# Mutating a helical minibinder against a tail assembly chaperone

The surface this binder covers, on a tail assembly chaperone from Erysipelotrichaceae, runs from a pair of strands and their connecting loop, along a helix, to a patch near the end of a later helix. Methionines are scattered across it, among arginines, aspartates and threonines. The 78-residue binder lays two helices over this surface.

The target sequence, possibly one domain of the protein: MEITIKNKTYPLKASFAFLKKIESMDRRTADGTEMDMGLVNAIVMARDTGDMRYLVDLIWALNAGQKPVLERSAVESYLEDECEDPEALLNEVIDFLSRANVCKLRLKKMGIIKEQATENPSLSA

The starting binder: MTEAERKRRAMAAILEDVSRDSSRAIEENYERHLRELRESIENGGSATEEDVEEAGRQYPIKQKRLDETREALLEAIQ

Here is the predicted structure of the unmutated complex.
Amino acid sequence: MEITIKNKTYPLKASFAFLKKIESMDRRTADGTEMDMGLVNAIVMARDTGDMRYLVDLIWALNAGQKPVLERSAVESYLEDECEDPEALLNEVIDFLSRANVCKLRLKKMGIIKEQATENPSLSA
Amino acid sequence: MTEAERKRRAMAAILEDVSRDSSRAIEENYERHLRELRESIENGGSATEEDVEEAGRQYPIKQKRLDETREALLEAIQ
């Protein structure tokens, strides 16, 4: 996936660098156990609160380890000034993540995306 | 109590905390949105009573979706 900001194109990749970066943005600890909740939290918050800072986080993290480097402030400015439909952009990002090997199983098991049912209904009558 | 049971309880506590924080954020955003809509209406702006009603319809849908995600996550750690 790519994003173009002010006529410059930046690669976005659902890599392990992405996972490390986004998950670390919300770390929780209870009784000596640590869980990284950043991916789930970013998706839920972006989708259900309209807080575009979480969409910024997702896009910025997707550029982790890529060239050219996308600055967080450039993503912020894009959403403020250029992006005409942030909801469509969010849906495109979620769809991209749903197909990515590194996170698709986690997103399905967490109920964030639907399992694609095999459209093979029983026709036995 | 086993080490696995202790970790599972800790993970469940974390999921409940994240869900509670998210639910609060959804509620706070709704309250702010309503305030902005009502100020717009009072000041002769572009907002309408239909916008207020739509916000009221969306709020419980968002909270229900969050609760469904919470339940799925709790099942996944069982």

The binder's first helix crosses the target's strand region, R28 to M37, and continues to target M45, D48 and T49. Its second helix meets target R47, D48 and M110. All structures and binding effects here come from computation, not measurement. Each mutant is made from, and compared with, the incumbent, the best design so far.

## I14K+N29Y

With I14K+N29Y, the binder is predicted to fall far short of the incumbent. Binder I14, in the first helix, nestles against target R28, T29, A30 and M35, while binder N29 hydrogen-bonds to the backbone of target T49. The mutant has no reliable docked structure. Burying a lysine beside an arginine could be costly, but the tyrosine may share the blame.

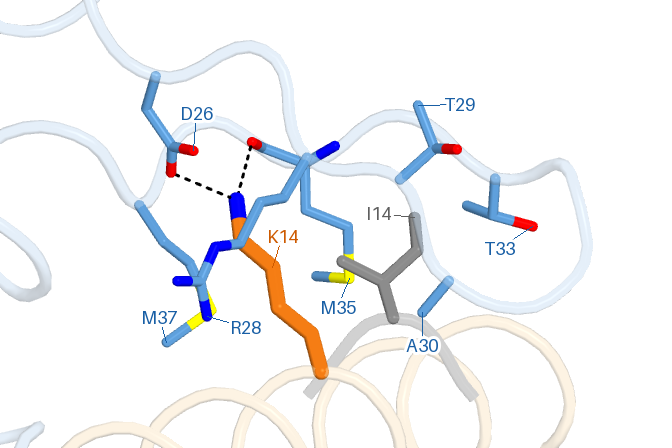
I14K, with the old side chain in gray, the new one in orange, and target residues including R28, A30 and M35 in blue. The close-ups each come from a single predicted structure, whose polar contacts are dashed; the discussion ignores those that don't recur across predictions.

## I14D

In our computational screen, I14D is predicted to weaken binding greatly. Again the binder cannot be placed with confidence, and this time position 14 alone is responsible. An aspartate might seem a partner for target R28, but the site apparently needs nonpolar packing that a short, charged side chain cannot supply.

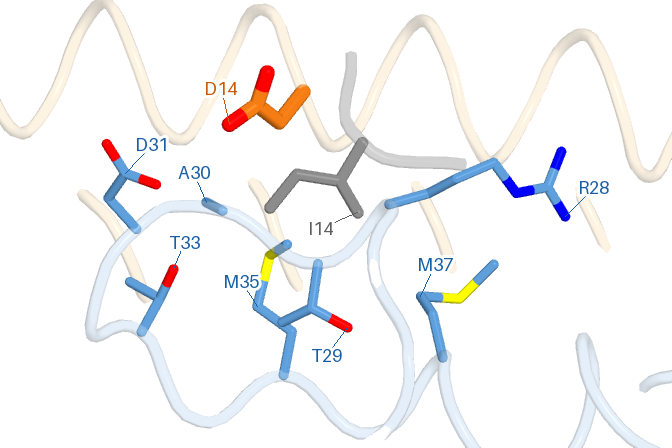
I14D amid target R28, T29, A30 and M35.

## R65K+L73Y

Here's what R65K+L73Y does to this binder: it lowers predicted affinity. In the second helix, R65 forms a salt bridge with target D48 while lying against the like-charged target R47; lysine keeps no stable contact. Binder L73 touches only target M110, whereas tyrosine also reaches target M37 and V40 and hydrogen-bonds to R106, and binder A72 now meets M110. Either losing the arginine outweighs these gains, or the tyrosine fits less well than its contacts suggest.

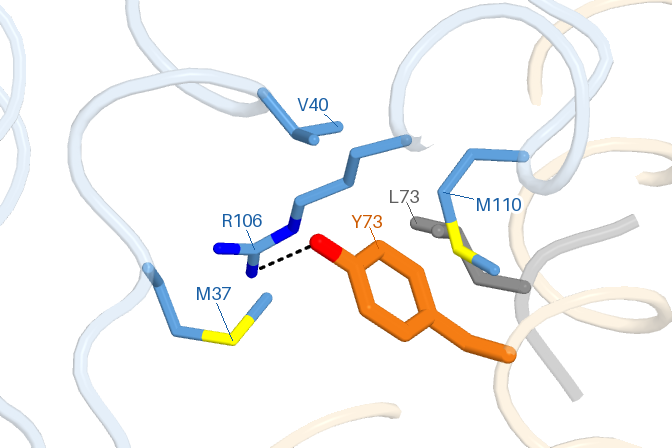
L73Y with target M37, V40, R106 and M110.

## A10Y

The A10Y mutant is expected to bind the target far worse. Binder A10 sits against target A30 and T33. Tyrosine keeps both and adds a hydrogen bond to target D31, but binder R6 loses its packing and backbone hydrogen bond to that same residue. The ring probably crowds a spot where the helix approaches the target closely.

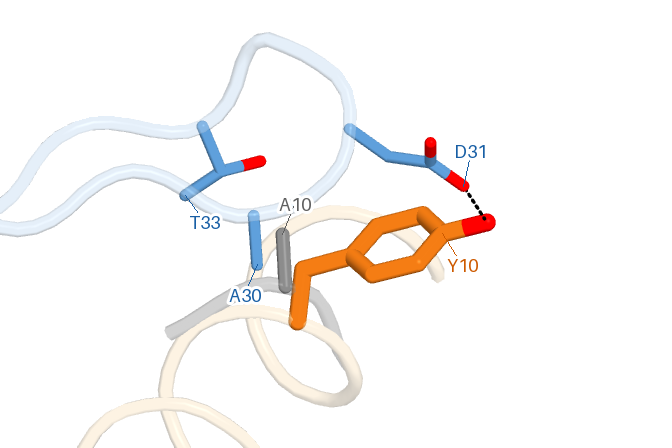
A10Y beside target A30, D31 and T33.

## D21P+L73A

Assessed with D21P+L73A, the modelled binder underperforms the incumbent by a wide margin. The mutations remove a salt bridge to target R28 and trim a leucine resting on target M110, and no trustworthy complex emerges. Proline interrupts a helix's backbone hydrogen bonds, making it the likelier culprit, though the pair does not isolate it.

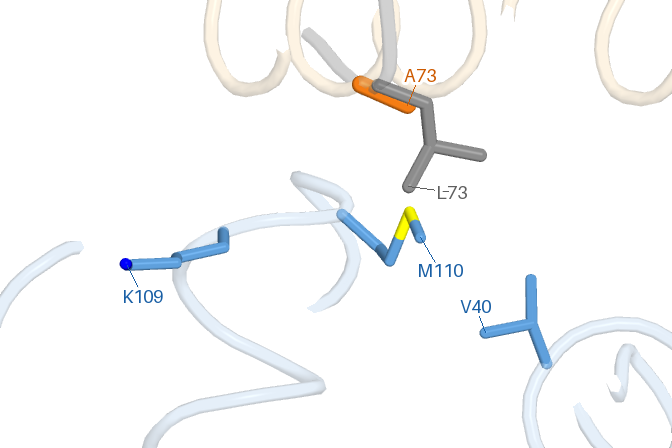
L73A near target V40, K109 and M110.

## M11V

The calculations predict that M11V weakens binding. Valine still touches target M35, as the methionine does, but binder L15, one turn along, loses its own contact with M35. A short, beta-branched side chain may suit this helical position poorly and disturb the neighboring packing.

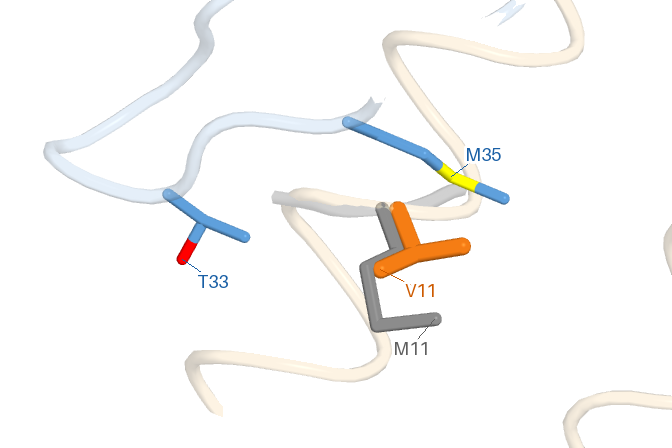
M11V next to target T33 and M35.

## D21W+N29L

What D21W+N29L does is lower computed affinity sharply. Tryptophan trades the salt bridge to target R28 for contact with target M45. Leucine stays against target T49 but cannot hydrogen-bond to its backbone, and binder A72 picks up target M110. The added nonpolar contact evidently does not pay, though lost polar bonds and excess bulk cannot be told apart as causes.

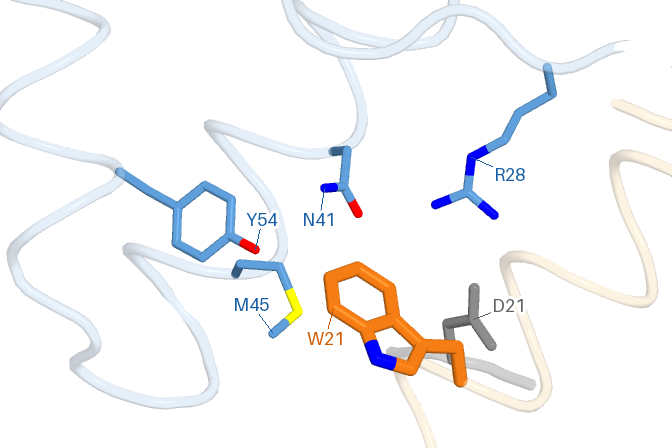
D21W with target R28, N41, M45 and Y54.

## A13K+D21H

The A13K+D21H mutant is predicted to bind about as well as the incumbent, which remains the starting design. Binder A13 only grazes target A30, and neither new side chain holds a steady contact. The salt bridge to target R28 goes, as does the hydrogen bond from binder K62 to the backbone of target D48. Neither looks indispensable, unless the lysine somehow compensates.

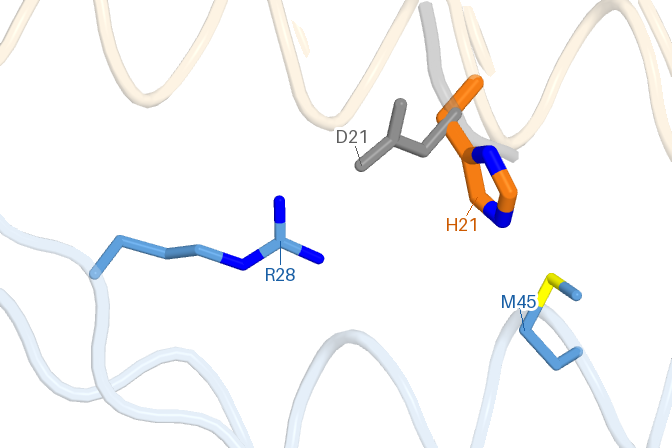
D21H near target R28 and M45.

## I14F+K62Y

Carrying I14F+K62Y, the binder is computed to perform far below the incumbent. Aromatic rings replace the isoleucine on the target's strands and the second-helix lysine that holds target D48, and the model finds no convincing bound arrangement. Phenylalanine may be too large for position 14, but K62Y could contribute too.

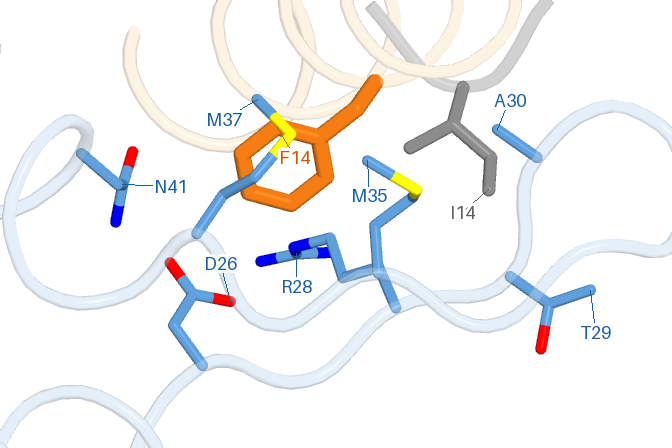
I14F amid target R28, A30, M35 and M37.

## I14L

In the screen, I14L is predicted to weaken binding severely. Leucine touches the same target residues as isoleucine, R28, T29, A30 and M35, so the contacts do not explain the loss. Since the two are isomers, the inference is that this site reads shape, including where the side chain branches, as well as hydrophobicity.

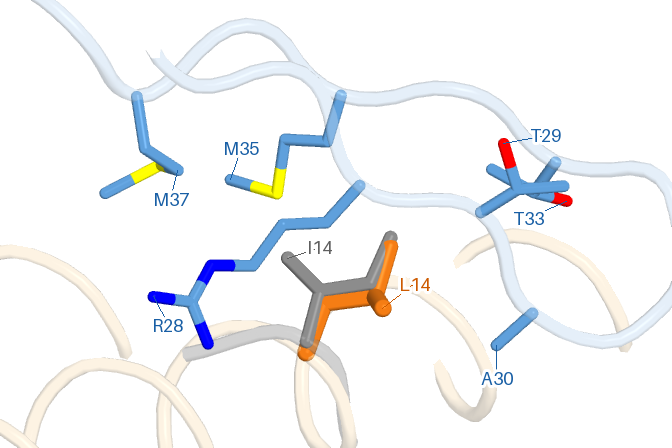
I14L against target R28, T29, A30 and M35.

## L15I+D21E

Here's the effect of L15I+D21E: it raises predicted affinity, and this mutant becomes the incumbent. At binder position 15, isoleucine keeps target M35 but gives up M37. At 21, glutamate preserves the salt bridge to target R28. Its extra methylene might allow a more comfortable geometry, but the contacts show no clear cause, and neither mutation can take the credit alone.

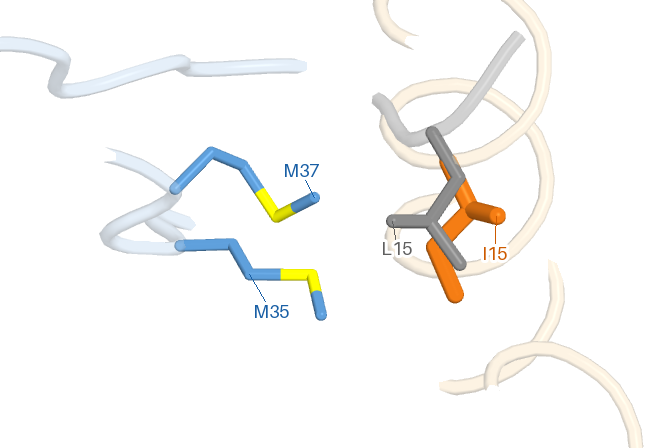
L15I beside target M35 and M37.

## V18W

The V18W mutant is expected to bind the target better. Valine, in the first helix, reaches only target R28 and M37. Tryptophan keeps both, extends to V40, N41 and V44 on the target's helix, and hydrogen-bonds to N41. The indole seems to fill space that valine leaves open, offering a broad nonpolar face and an NH donor. V18W is carried forward with L15I+D21E.

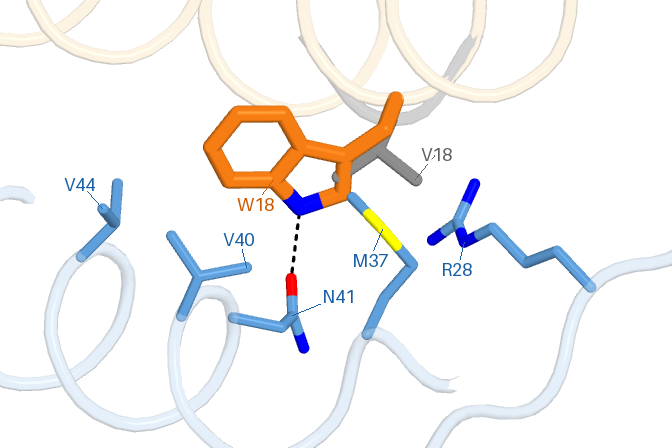
V18W with target R28, M37, V40, N41 and V44.

## M11Q+N29A

With M11Q+N29A, the modelled binder performs like the incumbent, and the pair is not kept. Glutamine lies against target M35 as methionine does, suggesting that a long, flexible side chain serves where valine does not. In this incumbent, binder N29 touches target T49 without the earlier hydrogen bond, and alanine maintains that contact.

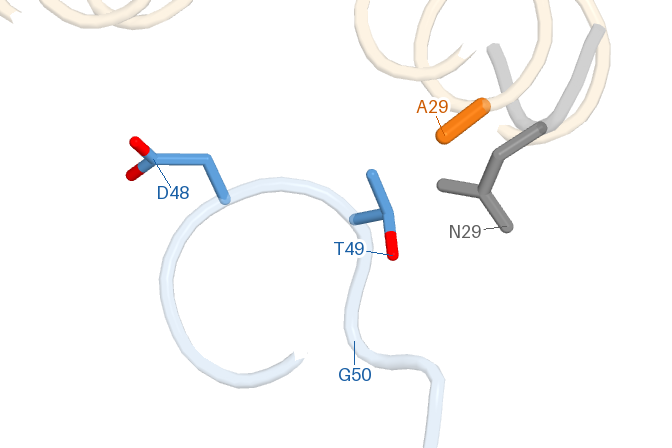
N29A near target D48, T49 and G50.

## E21Q

Our screen predicts that E21Q leaves binding essentially unchanged. The salt bridge to target R28 becomes a hydrogen bond from a neutral amide, so a negative charge appears optional here. The incumbent keeps its glutamate.

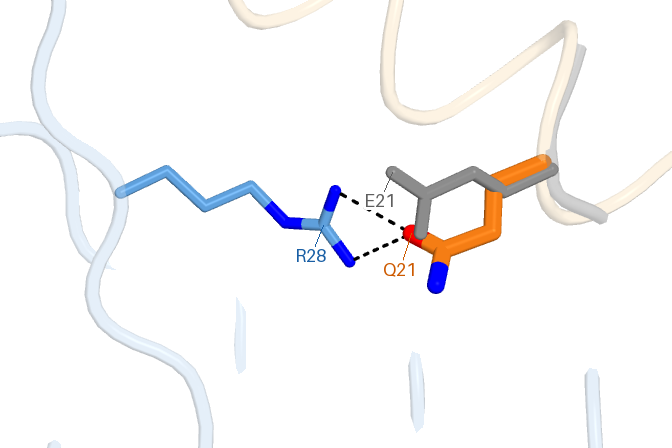
E21Q facing target R28.

## M11K+L73G

As for M11K+L73G, it keeps computed affinity about level and is not carried forward. Lysine, another long side chain, retains target M35 and adds T33. Glycine all but loses the leucine's contact with target M110, while binder I14 lets go of target M37 and binder A25 of target M45. These contacts may be dispensable, although the two mutations could offset each other.

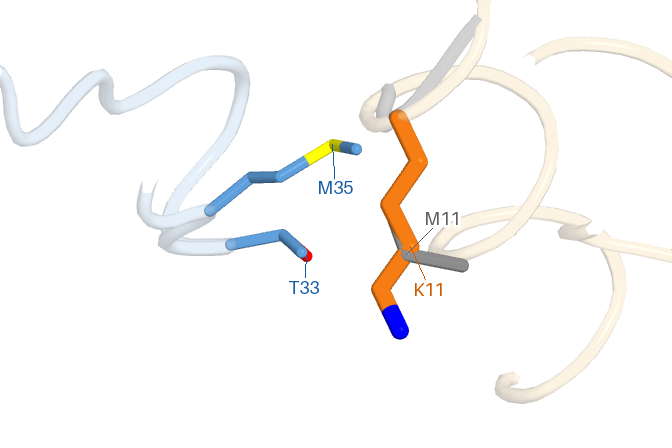
M11K alongside target T33 and M35.

## K7E

The K7E mutant is predicted to bind about equally well, so the incumbent stays. Binder K7, early in the first helix, rests on target T33, which glutamate scarcely brushes. Such indifference to a charge reversal suggests a peripheral position.

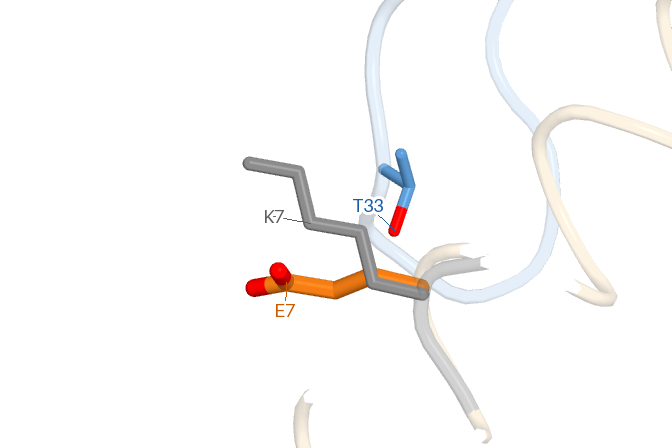
K7E next to target T33.

## L15I+V18W+D21E

The best design overall carries L15I+V18W+D21E. It is predicted to bind far better than the start, and its interface is modelled with confidence.

Its sequence: MTEAERKRRAMAAIIEDWSRESSRAIEENYERHLRELRESIENGGSATEEDVEEAGRQYPIKQKRLDETREALLEAIQ

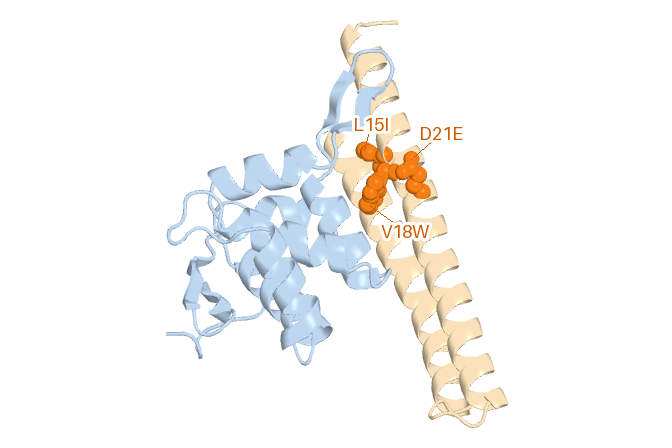
The whole final complex, with the target in pale blue, the binder in pale orange, and binder I15, W18 and E21 as orange spheres.

## What this target wants from a binder

The predictions favor an interface carried by the binder's first helix. Position 14 wants isoleucine against the target's strands, where even leucine fares much worse. Position 18 favors tryptophan, reaching the target's helix and hydrogen-bonding to N41, while position 10 favors small alanine over tyrosine. Position 11 appears to want a long, flexible side chain over target M35. Isoleucine at 15 and glutamate at 21 are favored as a pair, though glutamine partners target R28 about equally well.

On the second helix, the predictions support keeping R65 and K62 against target D48, with the caveat that each changes only alongside another mutation. Binder positions 7, 13, 29 and 73 tolerate at least some substitutions. The changes to avoid are charge or altered shape at 14, bulk at 10, valine at 11 and, probably, proline within the helix.